The surface this binder covers is made mostly of β-strands and the loops at their ends, and it mixes aliphatic and aromatic side chains with several aspartates. It belongs to the sporulation protein SsgA from Nocardioides, and the binder is a nanobody of 117 residues. Every structure and outcome described here is computed, not measured.

Target sequence: MREIISDVAVDVTMYCRDLDGQCYELDAVLGYARSDAFAVTMTFGDVDPLVTWTFGRDLLMRGITHPIGEGDVRICPSLNDDGVAIVQIELCSPDGHLLLETRTDDITHFIGRTVDVCPPGVEAEHLDVDQMIAQLLEI

Starting nanobody: EVQLVESGGGLVQPGGSLTLSCAASGFTVSTHQLAWYRQAPGKKRELVAFIIAFDIIIYMDSVKGRFTISRDNAKNSVYLQMNSLRAEDTAVYYCAARNSWGGAHSWGQGTLVTVSS

The predicted pose of the binder on its target:
Amino acid sequence: MREIISDVAVDVTMYCRDLDGQCYELDAVLGYARSDAFAVTMTFGDVDPLVTWTFGRDLLMRGITHPIGEGDVRICPSLNDDGVAIVQIELCSPDGHLLLETRTDDITHFIGRTVDVCPPGVEAEHLDVDQMIAQLLEI
Amino acid sequence: EVQLVESGGGLVQPGGSLTLSCAASGFTVSTHQLAWYRQAPGKKRELVAFIIAFDIIIYMDSVKGRFTISRDNAKNSVYLQMNSLRAEDTAVYYCAARNSWGGAHSWGQGTLVTVSS
């Protein structure tokens, strides 16, 4: 079994608040791979244990300009206290709730990198080609 | 009734170790944000370690690599393992919890840690 290697991996700083409302930084890695071309990943932690969330790339692309949500993830553009454009990412599940903020510029940079790898509208073509190549090689 | 009860505080020499425990009742720790705070005399309460959600953890810079927060769902308890203790770690340590969906948070009574020769 091979490890999945991301086509795009970008380090971003995200922000959350503690129980007293104090702001803290979280280091995260945004990832994208043609083998799962409709999705992006968001990974927290340095080593074990890593925490990874997977959600639609379309959700992230649309969430930078207007509030949008699907399933366990909601994304909303906003401004921080200094008037800088940010994106709020809300993770919701029966097991927990987390609101994260990150700079819009970091998100648009990441999205641009993913578009260079796989433009919107051709995601399914990469999936079919990858599967056919894998079957022919028997790997 | 929601309760958080800390224990494990005491007097320890610089370089020593202590484990703080926090027993929770009235709620399940697995569904809550969990934190340790500390307050030294004359200073503001400060975050030490924080399990925010989905096992994502934050430590204050001065304790990274020395302190570890953990959760034991079977014992409904939260722990703070403190290693390589320094005099500046002397404080009353408080366990805190809040439902991940918001609302009022709960505090324990505190446990004193004194690091001194």
């Amino acid at each position: 079994m091979r490890e999945i290697i991301s086509d795009v991996a970008v380090d971003v700083t995200m922000y959350c608040r503690d129980l007293d409302g104090q702001c803290y930084e979280l280091d995260a890695v945004l990832g994208y791979a043609r083998s799962d071309a409709f999705a992006v990943t968001m990974t927290f932690g340095d080593v074990d244990p890593l925490v990874t969330w997977t959600f639609g790339r379309d959700l992230l692309m649309r969430g930078i300009t207007h509030p949008i949500g699907e399933g366990d993830v909601r994304i909303c553009p906003s401004l921080n206290d200094d008037g800088v454009a940010i994106v709020q990412i809300e993770l919701c599940s029966p097991d927990g709730h987390l609101l994260l903020e990150t700079r819009t510029d970091d998100i648009t940079h990441f999205i641009g990198r993913t578009v260079d790898v796989c433009p919107p509208g051709v995601e399914a073509e990469h999936l079919d080609v990858d599967q056919m190549i894998a079957q022919l090689l028997e790997i | 009734e929601v309760q958080l009860v800390e224990s494990g505080g005491g007097l320890v020499q610089p370089g020593g170790s202590l484990t703080l425990s926090c027993a929770a009742s009235g709620f399940t720790v697995s569904t809550h944000q969990l934190a340790w705070y500390r307050q030294a005399p004359g200073k503001k309460r400060e975050l030490v370690a924080f399990i925010i959600a989905f096992d994502i953890i934050i430590y204050m810079d001065s304790v990274k690599g020395r302190f570890t927060i953990s959760r034991d769902n079977a014992k409904n308890s939260v722990y703070l393992q403190m290693n390589s203790l320094r005099a500046e770690d002397t404080a009353v340590y408080y366990c805190a919890a809040r439902n991940s969906w918001g609302g009022a948070h709960s505090w324990g009574q505190g446990t004193l840690v004194t690091v001194s020769s």

Residues are numbered sequentially along each chain, not by an antibody scheme. In the starting model, the target's Asp18, Leu19 and Asp20 meet the binder's Tyr37, Arg45 and Phe50. The binder's CDR2 residues Ile56 and Ile58 cover the target's Tyr24, Leu26, Phe44 and Val51, while its Phe54 and Trp101 lie against the target segment from Leu91 to Leu98. Each trial alters the working design, meaning the best so far, and is compared with it.

Trial 1 is D55L, in CDR2. Computationally, this binder compares unfavorably with the working design. Its original Asp55 only grazes the target's Val51, and the leucine variant cannot be placed reliably, so the contacts do not explain the loss. Aspartate stays.

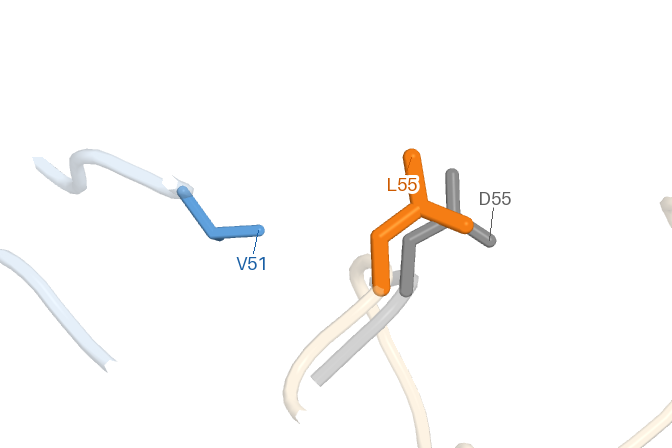
D55L beside the target's Val51, with the old side chain in gray, the new one in orange and the target in blue. Throughout, dashed lines are the polar contacts of just the one model drawn; the discussion ignores those that don't recur across predictions.

Trial 2 is F54S, also in CDR2. The variant is predicted to engage the target less strongly than the working design. The binder's Phe54 rests against the target's Trp53, Leu91 and the run from Asp95 to Leu98. The serine variant has no dependable pose, but a small polar side chain probably cannot replace so broad a nonpolar contact. Phenylalanine stays.

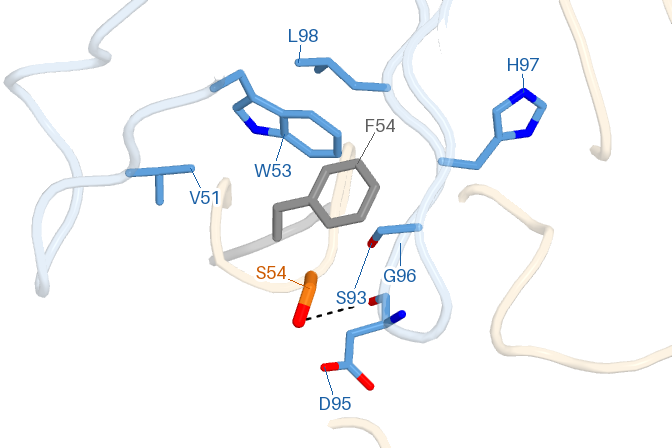
F54S among target residues including Trp53, Asp95, His97 and Leu98.

In trial 3, the CDR3 change R98Y lowers predicted binding and is dropped. The binder's Arg98 lies against the target's Leu19. A rigid ring may fit there less well than a flexible chain, though the variant's placement is too uncertain to show it.

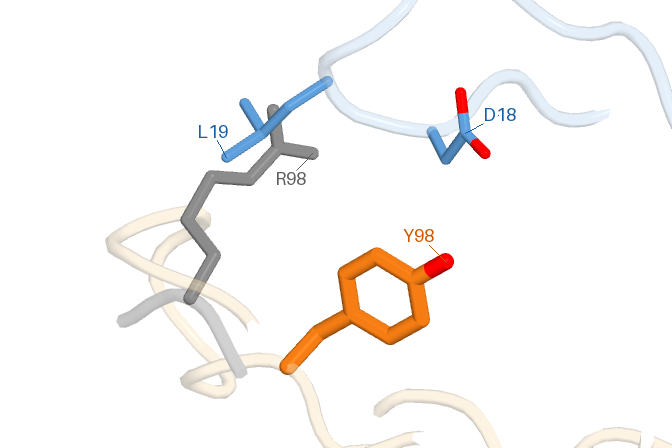
R98Y with the target's Asp18 and Leu19.

Trial 4 is A96L, in CDR3, and its computed binding falls short of the working design's. The binder's Ala96 just reaches the target's Leu19. Such light contact might suggest room to fill, yet leucine yields no trustworthy pose, perhaps because the space is tight. Alanine stays.

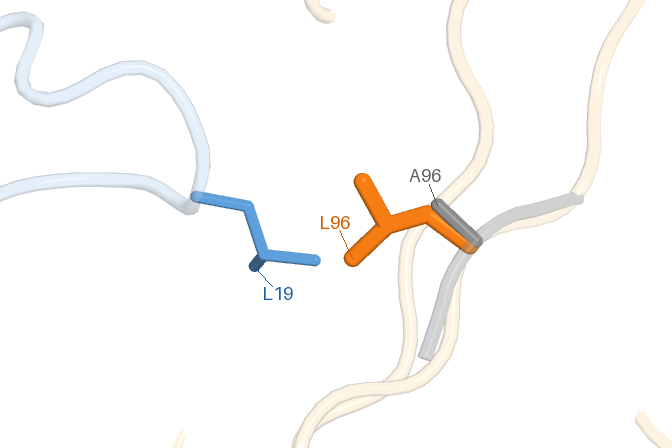
A96L near the target's Leu19, with the variant laid onto the earlier design's pose.

Trial 5 pairs I58L in CDR2 with H105A in CDR3. The variant is predicted to engage the target more strongly than the working design. The binder's Ile58 contacts the target's Tyr24 and Leu26, whereas leucine in this model keeps only Tyr24. At binder position 105, alanine makes a fainter contact with the target's Leu19 than histidine does. Elsewhere, the binder's Ala35 now meets that leucine, and its Tyr37 gains a hydrogen bond to the backbone of the target's Asp20. Removing bulk may let this target loop settle closer, but neither change is tested alone, so neither can take the credit. Both are carried forward.

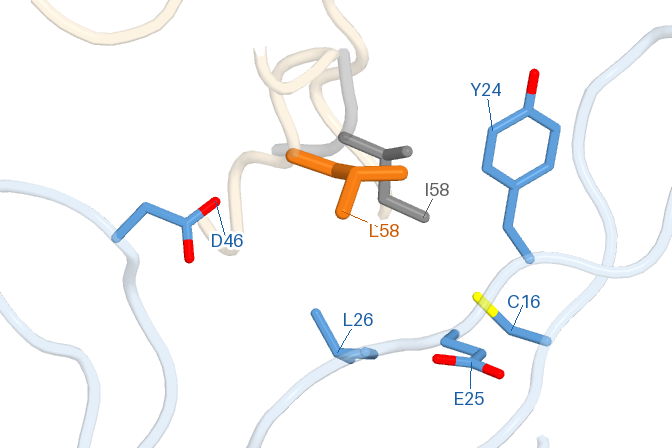
I58L with the target's Cys16, Tyr24, Glu25, Leu26 and Asp46.

Trial 6 is A96F. Here predicted binding drops steeply, and the change is discarded. The binder's alanine brushes the target's Leu19, while the phenylalanine variant finds no reliable position on the target. Crowding by the large ring is a plausible cause.

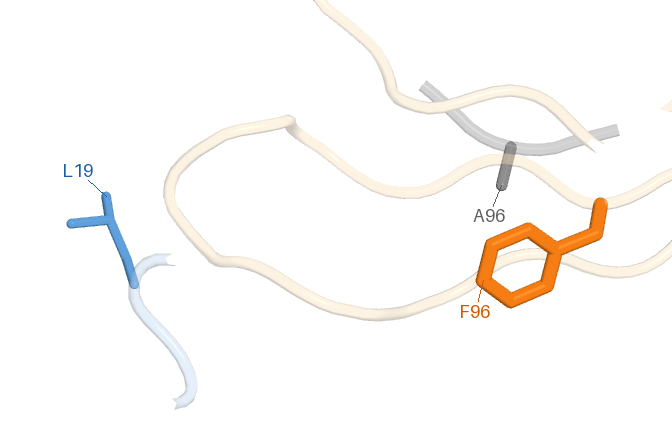
A96F beside the target's Leu19.

Trial 7 is S100R, in CDR3. Computationally, it binds comparably to the working design. The binder's Ser100 touches the target's Gly96. Arginine keeps that contact, reaches the target's Asp95, and hydrogen bonds to the target backbone at Pro94 and, through its own backbone, at His97. New hydrogen bonds also form to the target's Asp46. However, the binder's Gln33 and Ala35 lose the target's Leu19, and its Ile56 loses the target's Leu26. The gains and losses seem to cancel, and serine stays.

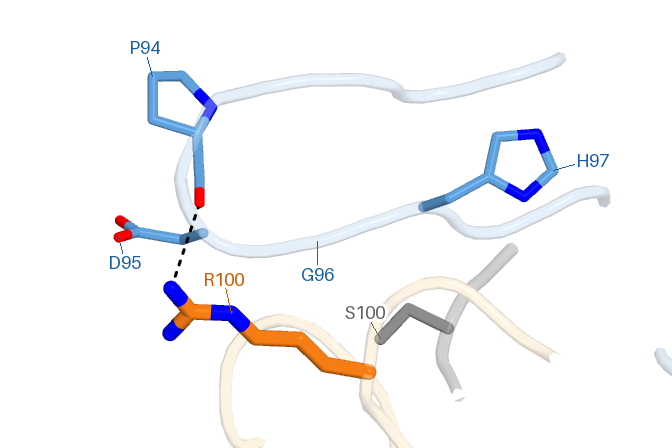
S100R with the target's Pro94, Asp95, Gly96 and His97.

Trial 8 is D55R. The variant is expected to hold the target less strongly than the working design. Arginine makes fuller contact with the target's Val51 than aspartate does, so added contact is no guarantee of improvement. Aspartate, which is retained, may matter more for the shape of the binder's own loop.

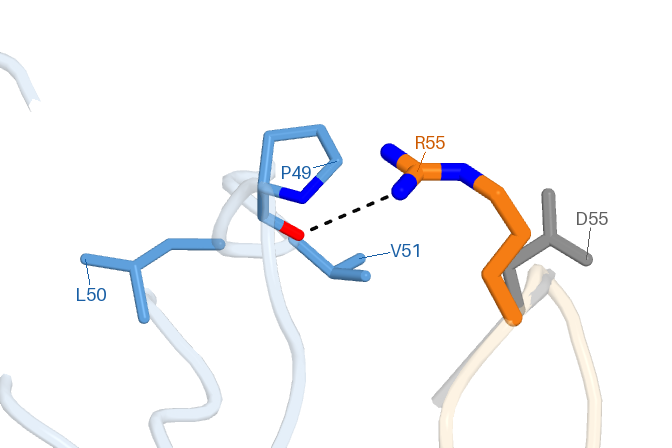
D55R with the target's Pro49, Leu50 and Val51.

In trial 9, the CDR1 change Q33E raises predicted binding. The binder's Gln33 lies against the target's Leu19, whereas glutamate, similar in shape but negatively charged, only skims that residue and the target's His97. The binder's Ser100 gains a backbone-to-backbone hydrogen bond with the same histidine, and its Ile57 and Trp101 pick up the target's Val47 and Ser93 respectively, although its Ala35 loses Leu19. The benefit may therefore be indirect, arising from how the neighboring loops sit. Q33E joins the working design.

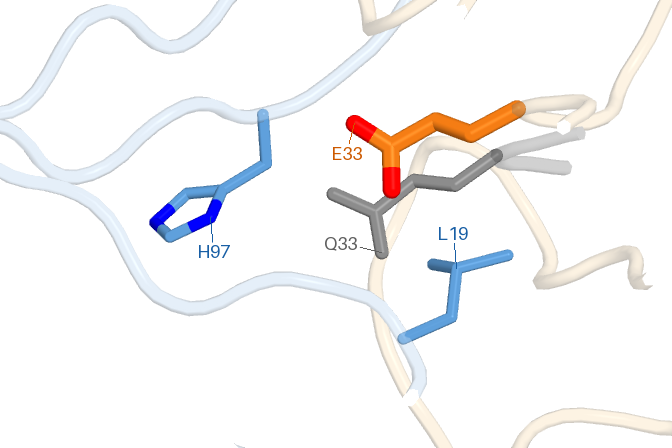
Q33E with the target's Leu19 and His97.

Trial 10 is I56V, in CDR2, and in the model it binds less favorably than the working design. Both side chains contact the target's Phe44 and Val51. Valine is one carbon smaller and probably fills this hydrophobic patch less completely, even with the same partners. Isoleucine stays.

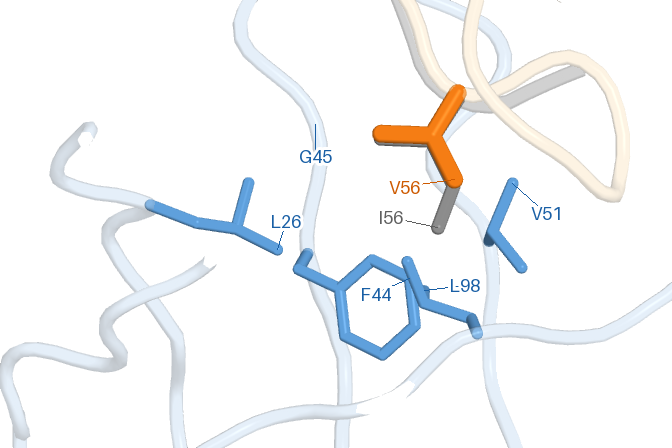
I56V among target residues including Leu26, Phe44 and Val51.

Trial 11 is A96K. The variant is predicted to engage the target far less strongly than the working design. Where alanine lightly touches the target's Leu19, lysine forms salt bridges with the target's Asp18 and Asp20. That looks attractive, but the binder's Tyr37 loses its hydrogen bond and packing with Asp18, along with its hydrogen bond to the Leu19 backbone. The charge pairs apparently displace a more valuable arrangement, and alanine stays.

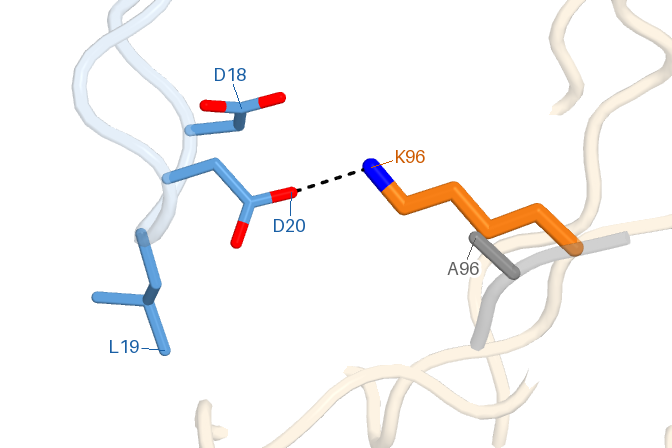
A96K with the target's Asp18, Leu19 and Asp20.

In trial 12, the CDR2 change F50V lowers modelled binding. The binder's Phe50 spans the target's Asp18, Leu19 and Tyr24, while valine makes no lasting contact, presumably because it is too short. The binder's Ala35 regains Leu19, but its Trp107 loses that residue and its Ser100 loses the hydrogen bond to the target's His97. Phenylalanine is kept.

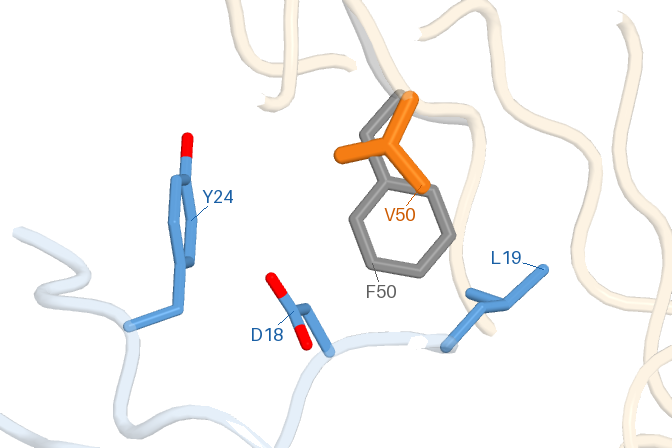
F50V with the target's Asp18, Leu19 and Tyr24.

Trial 13 is A96M. Computationally, it binds much less favorably than the working design and is discarded. Methionine does not hold even alanine's faint contact with the target's Leu19. The binder's Arg98 gains a salt bridge to the target's Asp18, but its Tyr37 loses the same interactions as it does with lysine. Since neutral and charged replacements do similar damage, size is the likelier problem, which also fits leucine and phenylalanine.

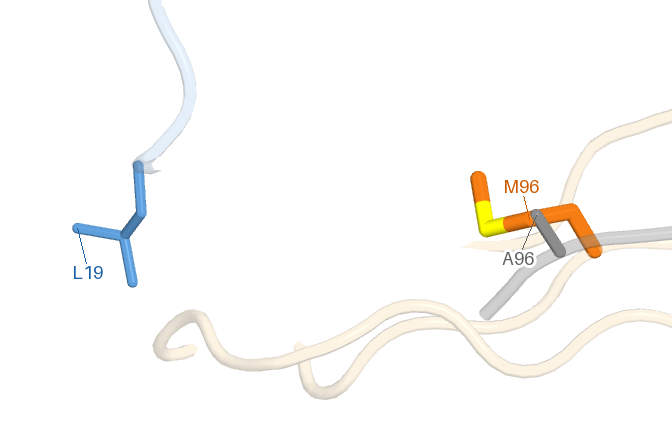
A96M beside the target's Leu19.

Trial 14 is D55F. The variant's predicted hold on the target is weaker than the working design's. Phenylalanine, like aspartate, scarcely reaches the target's Val51, and the binder's Ile57 loses the target's Val47. Aliphatic, positive and aromatic replacements all fare worse here, consistent with a role for aspartate in shaping CDR2, though the contacts do not establish one. Aspartate stays.

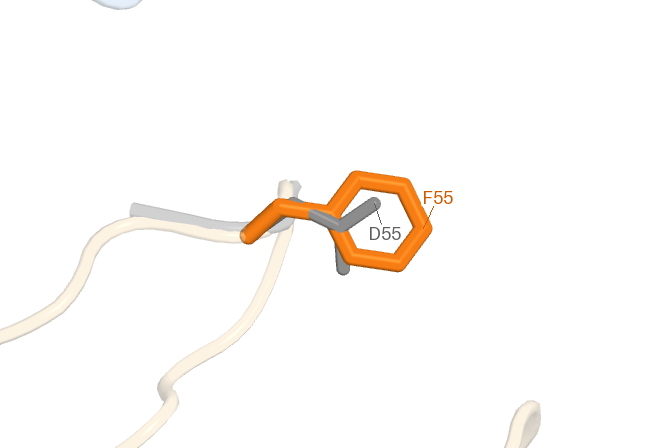
D55F, with no target residue close enough to be drawn.

In trial 15, the CDR2 change I52L raises computed binding. The binder's Ile52 contacts the target's Leu98, and leucine keeps that partner while also reaching the target's Cys16. The two side chains are the same size, so branching farther from the backbone probably suits this nonpolar spot better. The binder's Phe54 and Met60 gain the target's Ser93 and Tyr24 respectively, while its Tyr37 lets go of the target's Asp20 and its Ile57 of the target's Val47. I52L is carried forward.

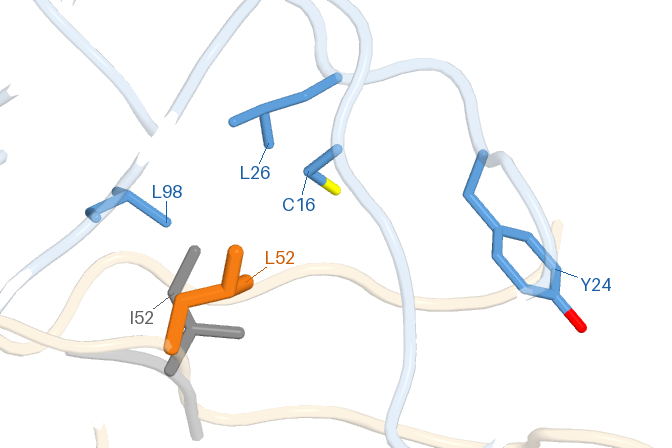
I52L with the target's Cys16, Tyr24, Leu26 and Leu98.

Trial 16 is R98L, and its computed binding compares unfavorably with the working design's. Leucine contacts the target's Leu19 as arginine does. The binder's Ser100 gains the target's Gly96, but its Tyr37 loses its packing against Leu19. With tyrosine also faring worse, arginine's reach or its charge near the target's aspartates may matter. Arginine stays.

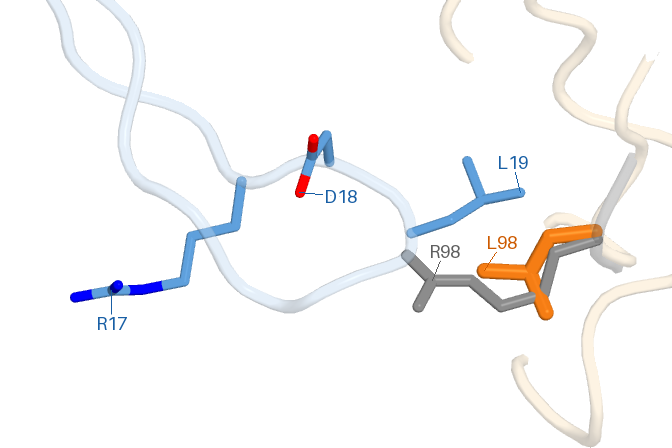
R98L with the target's Arg17, Asp18 and Leu19.

Trial 17 is F54R. The variant is predicted to engage the target far more weakly than the working design. The binder's Phe54 nestles among the target's Trp53, Leu91, Ser93 and Asp95 through Leu98, whereas arginine makes only glancing contact with the target's Val51, Trp53, Ser93 and Asp95. As with serine, a polar side chain seems a poor substitute for the nonpolar ring, even with an aspartate nearby. Phenylalanine stays.

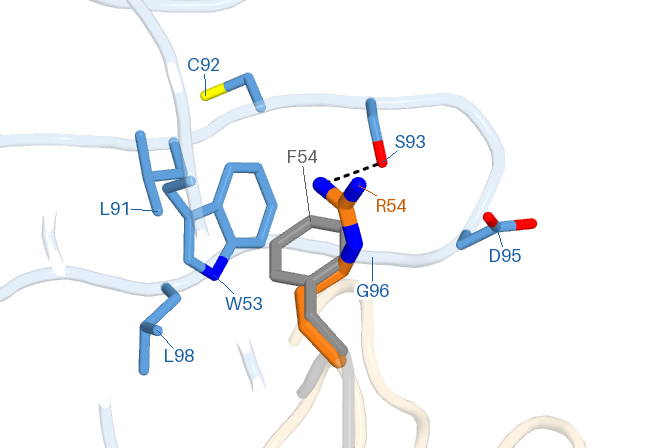
F54R among target residues including Trp53, Leu91, Ser93 and Asp95.

The best design of the series carries Q33E, I52L, I58L and H105A. Its predicted binding is far better than that of the starting nanobody, and its interface is modelled with confidence.

Final nanobody: EVQLVESGGGLVQPGGSLTLSCAASGFTVSTHELAWYRQAPGKKRELVAFILAFDIILYMDSVKGRFTISRDNAKNSVYLQMNSLRAEDTAVYYCAARNSWGGAASWGQGTLVTVSS

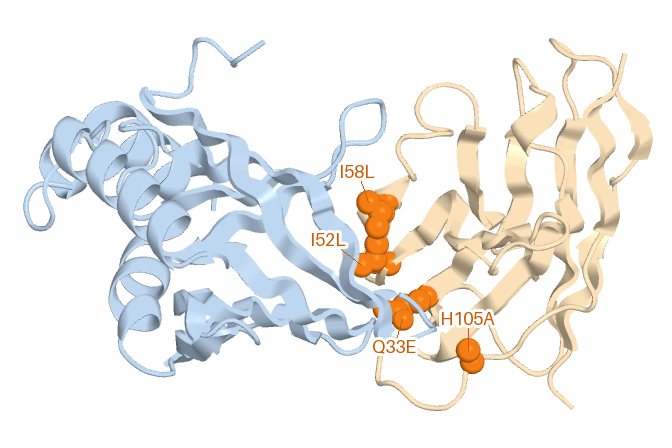
The whole final complex, with the target in pale blue, the binder in pale orange and the side chains that differ from the start as orange spheres.

Against this target, the predictions favor a binder that combines close hydrophobic packing with a polar grip on the target's Asp18 to Asp20. The packing comes largely from CDR2, with phenylalanines at 50 and 54, leucine at 52 and isoleucine at 56, supported by Trp101 in CDR3. The grip comes from the binder's framework, where Tyr37 hydrogen bonds to the target's Asp18 and Leu19 backbone, and Arg45 pairs with the target's Asp20. The predictions also favor the binder's Glu33, Asp55 and Arg98, and its Leu58 and Ala105 taken together. They argue against shrinking the hydrophobic side chains at binder positions 50 and 56, putting a polar residue at 54, or enlarging Ala96, even when the larger residue offers new salt bridges.